Designing a nanobody against a DUF5659 domain protein from Blautia

This site posed a problem of mixed chemistry. On the target, a DUF5659 domain-containing protein from Blautia, helices presented aliphatic and aromatic side chains among polar and acidic ones, while an adjoining loop offered an arginine and a tyrosine. A binder had to cover the greasy parts without leaving polar groups stranded. The structures and binding effects described here were all predicted by computation, not measured.

Target sequence: MQKKFQKAGLIKMNDLKLNKELYKYEDIILVTKVFSHLALIEVEEDNNYWKCRFKNCRYNTEQTELEFENYLIDYINSKGRKNDHL

Starting nanobody: QVQLVESGGGLVQAGGSLTLSCVASGRTSDILEVGWFRQAPGKEREFVAAIRVGFRLTNYADSVKGRFTISRDDAKNTVYLQMNSLKPEETAVYYCAAIPSENTNDWNVEYGYWGQGTQVTVSS

Backbone model:
Amino acid sequence: MQKKFQKAGLIKMNDLKLNKELYKYEDIILVTKVFSHLALIEVEEDNNYWKCRFKNCRYNTEQTELEFENYLIDYINSKGRKNDHL
Amino acid sequence: QVQLVESGGGLVQAGGSLTLSCVASGRTSDILEVGWFRQAPGKEREFVAAIRVGFRLTNYADSVKGRFTISRDDAKNTVYLQMNSLKPEETAVYYCAAIPSENTNDWNVEYGYWGQGTQVTVSS
């Protein structure tokens, strides 16, 4: 742990909410794996949202959530092009 | 298989500025994170700043927040540490270090590659 630089008091419990109409569960789970060394990400279903709780963030939690959503959007867009969507 | 080389150290007056560079070579696609550490004589090596490769994620030791800035030029495989408003107690050897991709299955990530260090001396 001598190289760990995350402070325990900086861990936030706020959820990132992802609209089910825009985001699929399987895409979210794939991106949680890409982020596995940045945060422990737990995904729960709500009525209208996938709720992503970020725990043990290596970096600032809010910034990590922004990077996660950006990565997810980029991933979804690249998938659309590979599926012959012109 | 990754080599890290620091440069930019030197002598500077208190309140002055320096920019350190860390150039990575070899299998640089294996780097997940680059950090800066420093070690003064007789003291433990301490964390200064880190940047996550491929993301806009940075972290700083409390003692340097607002004065130091870490950044990366992806095209040059180079990480910079801009140090402003330097204090005499920041005299140390500064090391660049990297976390390789092979450490992705452990909740305790470790820096596996280290540079040789560059001396920074801040005179009063």
């Amino acid at each position: 742990m001598q190289k760990k630089f995350q402070k325990a008091g900086l861990i936030k419990m706020n959820d990132l909410k992802l609209n089910k109409e825009l985001y699929k569960y399987e895409d979210i789970i794939l991106v949680t794996k890409v982020f596995s060394h940045l945060a422990l990400i737990e995904v729960e279903e709500d009525n209208n949202y996938w709720k992503c709780r970020f725990k043990n963030c290596r970096y600032n939690t809010e910034q990590t959530e922004l990077e996660f959503e950006n990565y997810l959007i980029d991933y979804i867009n690249s998938k659309g092009r590979k599926n012959d969507h012109l | 298989q990754v080599q890290l080389v620091e440069s930019g150290g030197g002598l500077v007056q208190a309140g002055g500025s320096l920019t350190l560079s860390c150039v990575a070579s070899g299998r640089t696609s294996d780097i997940l994170e680059v950090g800066w550490f420093r070690q003064a004589p007789g003291k433990e090596r301490e964390f200064v700043a880190a940047i996550r490769v491929g993301f806009r994620l940075t972290n700083y030791a409390d003692s340097v927040k607002g004065r130091f800035t870490i950044s990366r030029d992806d095209a040059k495989n180079t990480v910079y540490l801009q140090m402003n408003s330097l204090k005499p107690e920041e005299t140390a050897v500064y090391y660049c270090a990297a976390i390789p991709s092979e450490n992705t299955n452990d909740w305790n990530v470790e820096y596996g590659y280290w540079g040789q260090g560059t001396q920074v001396t801040v005179s009063s």

Residues are numbered sequentially along each chain, not by an antibody convention. Each mutation was made in the binder and compared with the parent sequence, meaning the best design up to that point.

1. E110D shortened an acidic residue in CDR3 that only grazed the target's Lys3. The variant ranked level with the parent sequence and was not kept. Asp110 had no consistent contact with the target, so the brush with the lysine had probably contributed little.

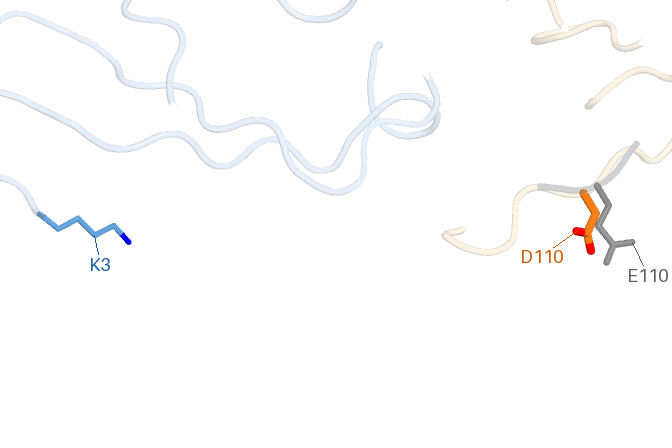
E110D near the target's Lys3, with the old side chain in gray, the new one in orange and target residues in blue, as in all the close-ups. In every panel, a dashed line is a polar contact in that particular model; some don't hold up in repeat predictions, and the text doesn't count them.

2. F55N put a small amide in place of a CDR2 phenylalanine that lay against the target's Phe35, Leu38, Glu67 and Tyr71. Binding was predicted to diminish sharply, and the mutation was dropped. The variant could not be placed reliably on the target. Asparagine presumably offered too little nonpolar surface for a patch made largely of rings and a leucine.

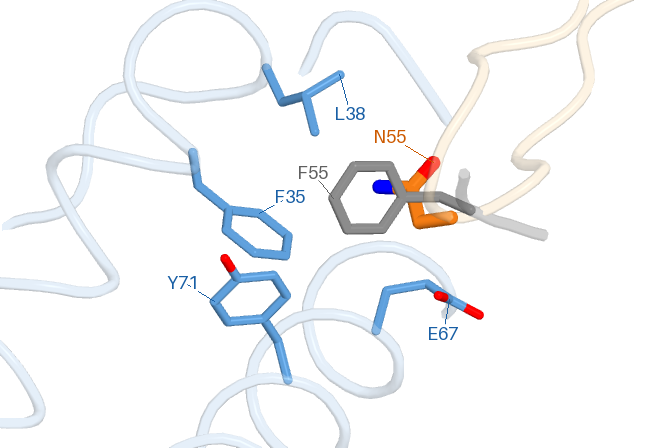
F55N laid onto the earlier design's pose, with the target's Phe35, Leu38, Glu67 and Tyr71.

3. R52L replaced a CDR2 arginine that hydrogen-bonded to the target's His37, rested on Leu38 and Tyr59, and made a backbone hydrogen bond with that tyrosine. By the score, leucine was far inferior, and it was set aside. No dependable binding geometry emerged, leaving the cause uncertain, though a bulky, purely nonpolar side chain may have sat poorly beside the histidine.

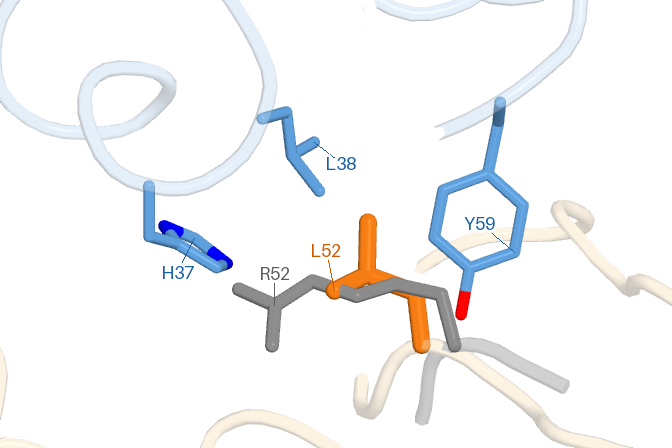
R52L beside the target's His37, Leu38 and Tyr59.

4. R52D reversed the charge of that same arginine, the partner of the target's His37, Leu38 and Tyr59. The ranking hardly moved, and the parent sequence stood. Asp52 reproduced the hydrogen bond to His37, the packing and the backbone bond to Tyr59. Apparently neither length nor positive charge was required here. Since aspartate and leucine branch alike, polarity may have been what separated them.

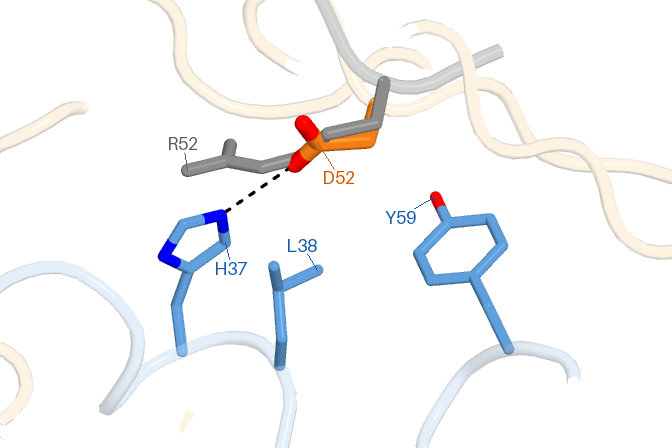
R52D with the target's His37, Leu38 and Tyr59.

5. N59F introduced an aromatic ring where the binder's Asn59, in CDR2, leaned on the target's Tyr59. This variant ranked lower and was discarded. Its position on the target was uncertain. A second ring might seem a natural partner for tyrosine, but there may have been too little room for one.

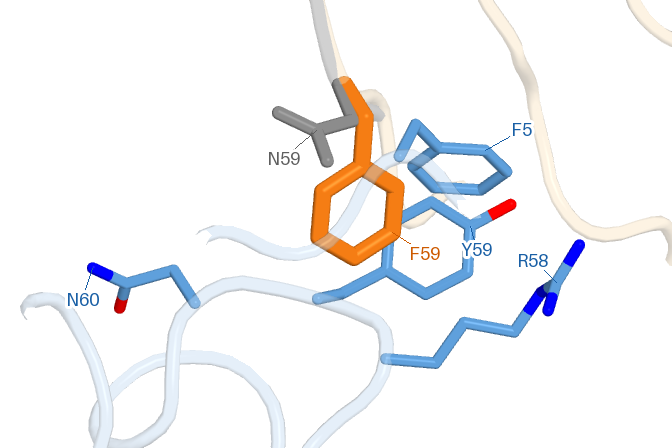
N59F laid onto the earlier design's pose, with the target's Phe5, Arg58, Tyr59 and Asn60.

6. I99W enlarged a CDR3 residue that only just reached the target's Arg58. Predicted binding was essentially unchanged, so isoleucine stayed. Trp99 did settle against the arginine, a pairing often favorable for an indole ring, but the added contact brought no evident benefit.

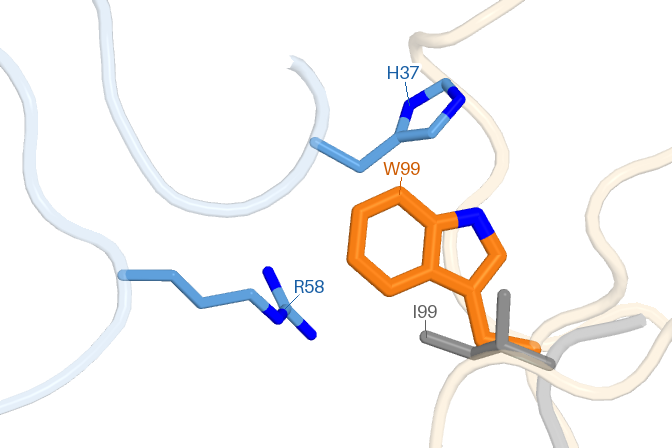
I99W near the target's His37 and Arg58.

7. L57H changed a CDR2 leucine nestled among the target's Leu38, Tyr59, Gln63 and Glu67. The result was much inferior by the score and was not retained. The modelling gave no trustworthy arrangement of the complex. A flat, polar imidazole was probably a poor substitute for an aliphatic group bridging the helices and the loop.

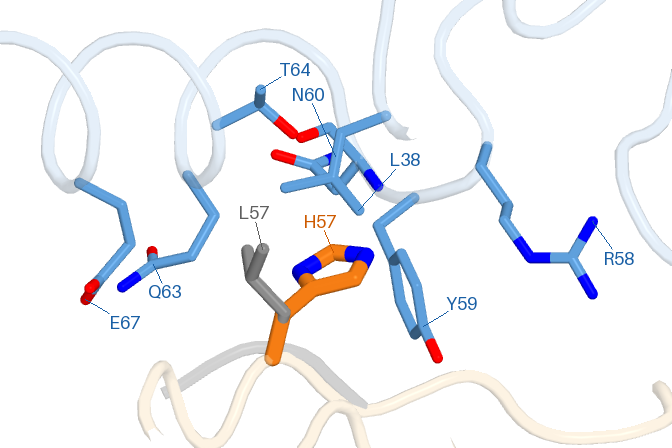
L57H laid onto the earlier design's pose, with the target's Leu38, Arg58, Tyr59, Asn60, Gln63, Thr64 and Glu67.

8. L57I exchanged that leucine for its isomer, moving the branch point within the space bounded by the target's Leu38, Tyr59, Gln63 and Glu67. It ranked far lower, and leucine remained. Here too the binder lacked a reliable placement. With size and hydrophobicity conserved, shape was the likely issue, as isoleucine carries its bulk closer to the backbone.

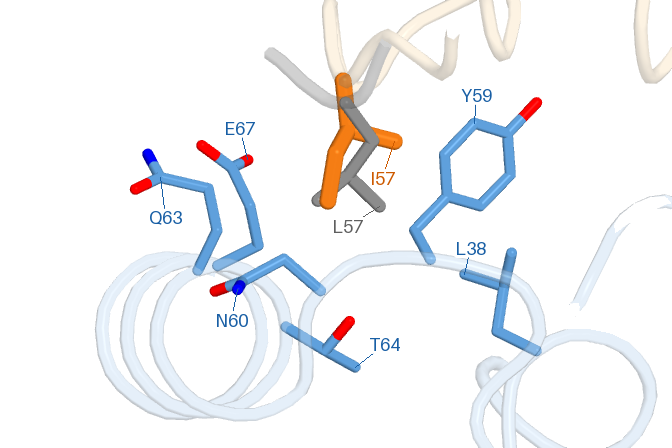
L57I laid onto the earlier design's pose, with the target's Leu38, Tyr59, Asn60, Gln63, Thr64 and Glu67.

9. A50F added a ring at the start of CDR2, where alanine had only a glancing contact with the target's Tyr59. The mutation was predicted to diminish binding greatly and was rejected. No well-defined complex resulted. The ring may have crowded the tyrosine or the binder's own neighboring residues, since a faint contact need not mean spare room.

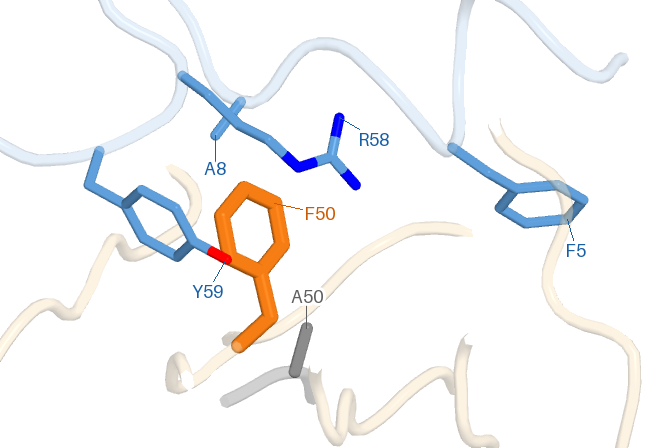
A50F with the target's Phe5, Ala8, Arg58 and Tyr59.

10. V109E placed an acid in CDR3 where valine had rested against the target's Arg58. It was predicted to boost binding, and this variant became the parent sequence. Glu109 kept the packing and added a salt bridge to the arginine. The binder also shifted on the target: its Phe55 reached Val34, and its Arg56 formed salt bridges with Glu67 and Asp74. In exchange, the binder's Leu32 left the target's His37, and its Glu33 stopped packing on Tyr59. Charge pairing was a plausible source of the gain, but could not be separated from this wider rearrangement.

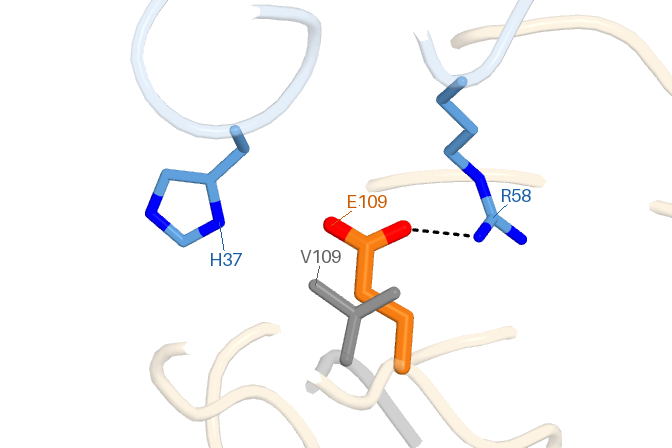
V109E beside the target's His37 and Arg58.

11. F55Y added a hydroxyl to the binder ring that now touched the target's Val34, Phe35, Leu38, Glu67 and Tyr71. Tyrosine proved far inferior by the score and was not adopted. It hydrogen-bonded to the Val34 backbone and still met Phe35, Leu38 and Glu67, but lost Tyr71. The binder's Arg56 also lost its salt bridge to Asp74, and its Thr58 lost a backbone hydrogen bond with Gln63. Accommodating the hydroxyl may have drawn the ring out of its seat, at a cost the new bond did not repay.

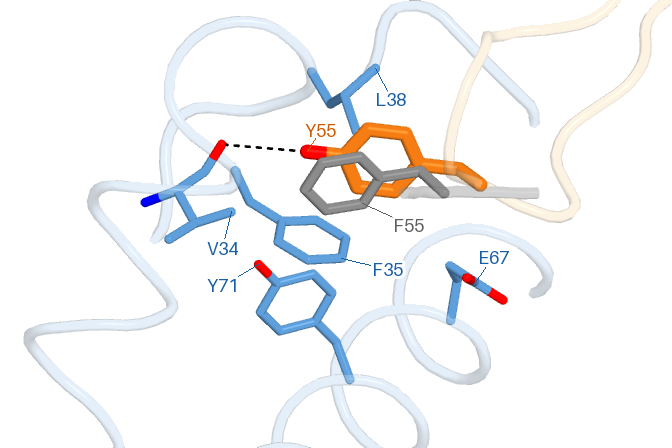
F55Y among the target's Val34, Phe35, Leu38, Glu67 and Tyr71.

12. F55M substituted a flexible, nonpolar chain for the same ring and its contacts with the target's Val34, Phe35, Leu38, Glu67 and Tyr71. It ranked lower, so phenylalanine stayed. Met55 held on to Phe35, Leu38 and Glu67 but reached neither Val34 nor Tyr71, and the binder's Arg56 parted from Asp74. Methionine seemed able to cover only part of the patch.

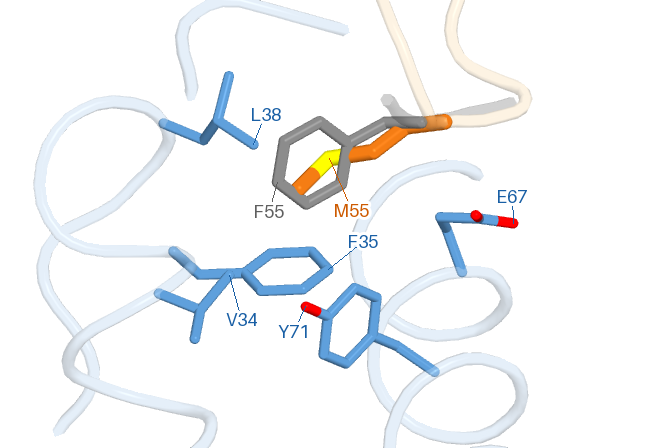
F55M with the target's Val34, Phe35, Leu38, Glu67 and Tyr71.

13. F55L put a branched aliphatic group where the phenyl ring spanned the target's helical face, from Val34 to Tyr71. Predicted binding diminished steeply, and the parent sequence was retained. Leu55 touched only Phe35 and Tyr71. Both salt bridges from the binder's Arg56 disappeared, as did the backbone bond from its Thr58 to the target's Gln63. Taken together, the substitutions at position 55 suggested a need for a broad, flat, nonpolar surface.

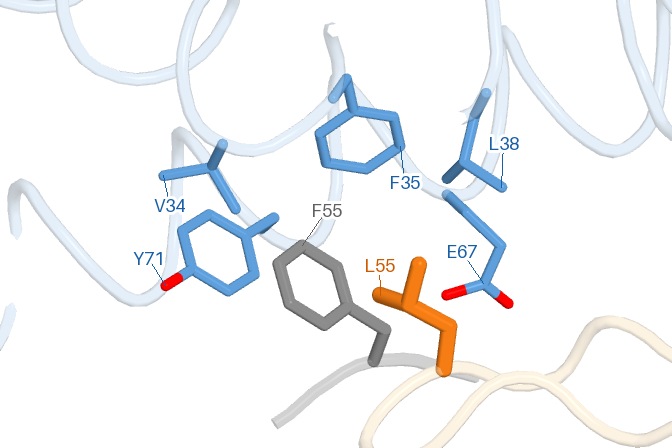
F55L against the target's Val34, Phe35, Leu38, Glu67 and Tyr71.

14. T104Y enlarged a CDR3 threonine that, in the parent sequence, only skimmed the target's His37. The variant was inferior by the score and went no further. Tyr104 did lie against the histidine, but the binder's Arg56 lost the target's Asp74 and its Thr58 lost the bond to Gln63. The larger side chain may have nudged CDR2 out of position.

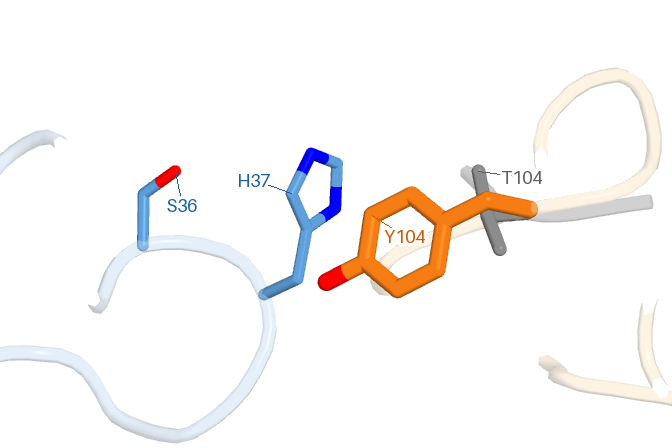
T104Y near the target's Ser36 and His37, with the old binder laid onto the new pose.

15. L57I was tried again, now alongside Glu109, with the original leucine still contacting the target's Leu38, Tyr59, Gln63 and Glu67. It ranked far lower and was discarded. Once more the complex could not be modelled with confidence. Seeing this in two backgrounds strengthened the inference that leucine's particular shape mattered.

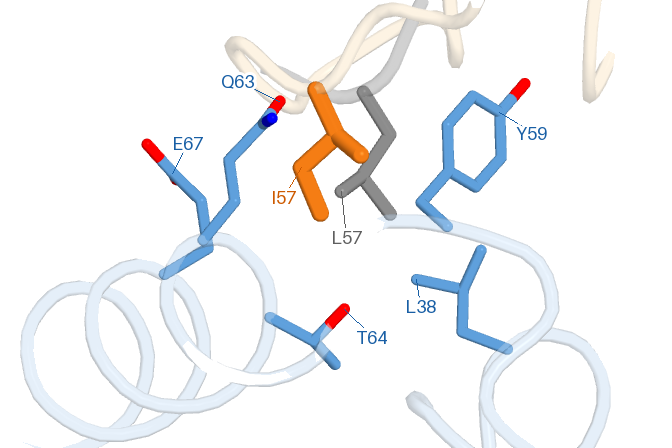
L57I with the target's Leu38, Tyr59, Gln63, Thr64 and Glu67.

16. T58Q lengthened the binder's Thr58, the CDR2 residue joined to the target's Gln63 by a backbone hydrogen bond. The two designs were about equal by the score, and threonine was kept. Gln58 made only marginal contact with the target's Tyr59 and Gln63. The hydrogen bond thus looked dispensable, and its loss alone was unlikely to explain trials 11, 13 and 14.

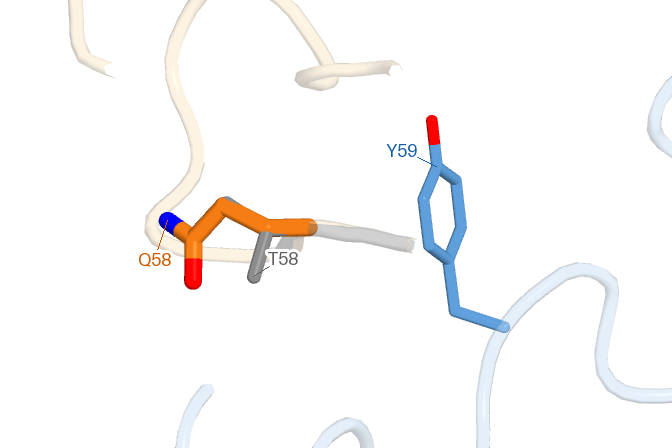
T58Q beside the target's Tyr59, with the old binder laid onto the new pose.

17. R52A cut the binder's Arg52 back to a methyl group. In the parent sequence, this arginine lay on the target's Leu38 and Tyr59 and made the backbone bond to Tyr59, but it no longer hydrogen-bonded to His37 and sat close to the like-charged Arg58. The variant ranked higher and became the parent sequence, carrying Glu109 forward. Ala52 preserved both interactions with Tyr59, while the binder's Leu32 and Phe55 gained contact with His37. The bonds from the binder's Arg56 to Asp74 and from its Thr58 to Gln63 were lost, so neither seemed essential. Relief of repulsion may have helped, as may the space freed near His37. Charge removal was no general explanation, since leucine had ranked far lower and aspartate about level, although both were tried before the binder shifted.

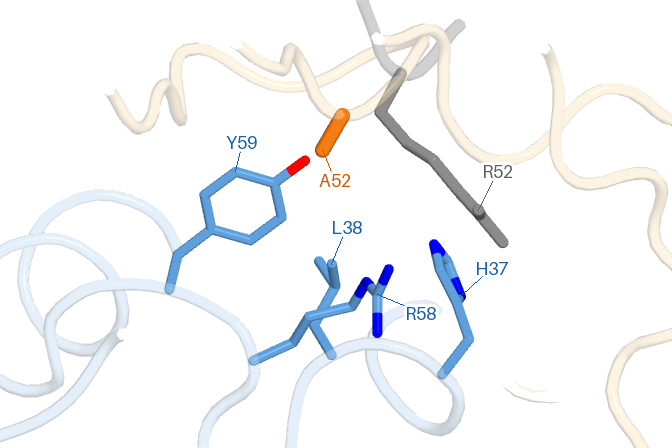
R52A with the target's His37, Leu38, Arg58 and Tyr59.

18. I99V trimmed one carbon from the CDR3 isoleucine at the fringe of the target's Arg58. No appreciable change in binding was predicted, and the mutation was not taken up. Val99 touched the arginine just as faintly, suggesting that the missing carbon had done little.

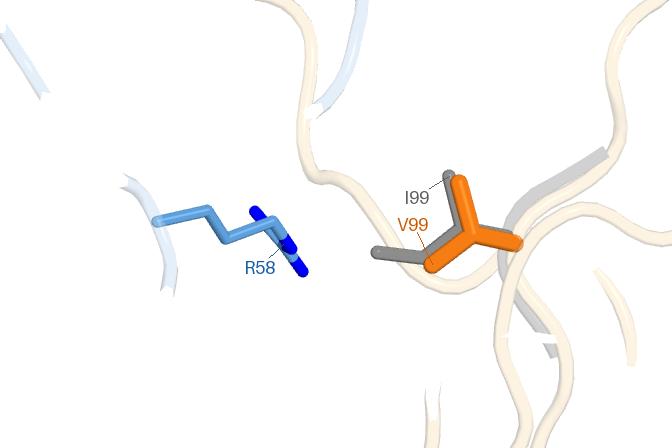
I99V near the target's Arg58.

19. L57I had moved a branch point one way, and I99L now moved one the other way, in the binder residue that grazed the target's Arg58. It ranked alongside the parent sequence, which was left unchanged. Leu99 also made only slight contact. With tryptophan, valine and leucine all tolerated, this position appeared indifferent to the details of nonpolar shape.

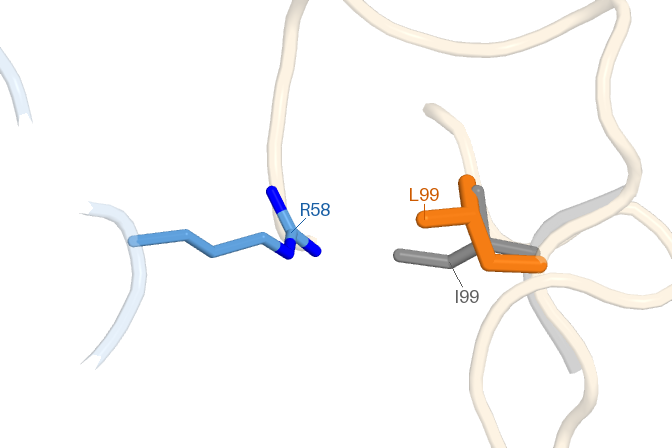
I99L near the target's Arg58.

The best design overall was that of trial 17, R52A+V109E. It ranked far higher than the starting nanobody, and its interface was predicted with moderate confidence.

Final nanobody: QVQLVESGGGLVQAGGSLTLSCVASGRTSDILEVGWFRQAPGKEREFVAAIAVGFRLTNYADSVKGRFTISRDDAKNTVYLQMNSLKPEETAVYYCAAIPSENTNDWNEEYGYWGQGTQVTVSS

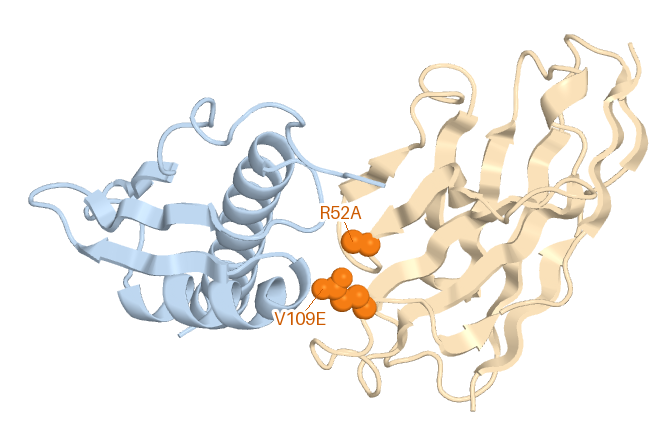
The whole final complex, with the target in pale blue, the binder in pale orange and the side chains that differ from the start as orange spheres.

In the final model, CDR2 carried most of the interface, and the predictions favored two closely fitted hydrophobic side chains there. One was phenylalanine at binder position 55, covering the target's Val34, Phe35, His37, Leu38, Glu67 and Tyr71. The other was leucine at 57, among Leu38, Tyr59, Gln63 and Glu67. Between them, the binder's Arg56 held Glu67 through a salt bridge and a backbone hydrogen bond, while in CDR1 its Leu32 rested on His37. Neither of those two was mutated, so their importance was untested.

Around the target's Arg58 and Tyr59, the predictions favored compact side chains and negative charge. The binder's Ala52 and Asn59 lay against the tyrosine, and its Glu33, also untested, hydrogen-bonded to that ring's residue and formed a salt bridge with the arginine. Glutamate was preferred to valine at binder position 109, although its own salt bridge was not among the main contacts of the final model. Positions 58, 99 and 110 of the binder tolerated the changes tried.

The predictions disfavored large rings at binder positions 50, 59 and 104, leucine at 52, and every replacement tried for Phe55 or Leu57, however conservative. On this target they rewarded preserving the fit of those two residues and tuning size and charge near the target's Arg58.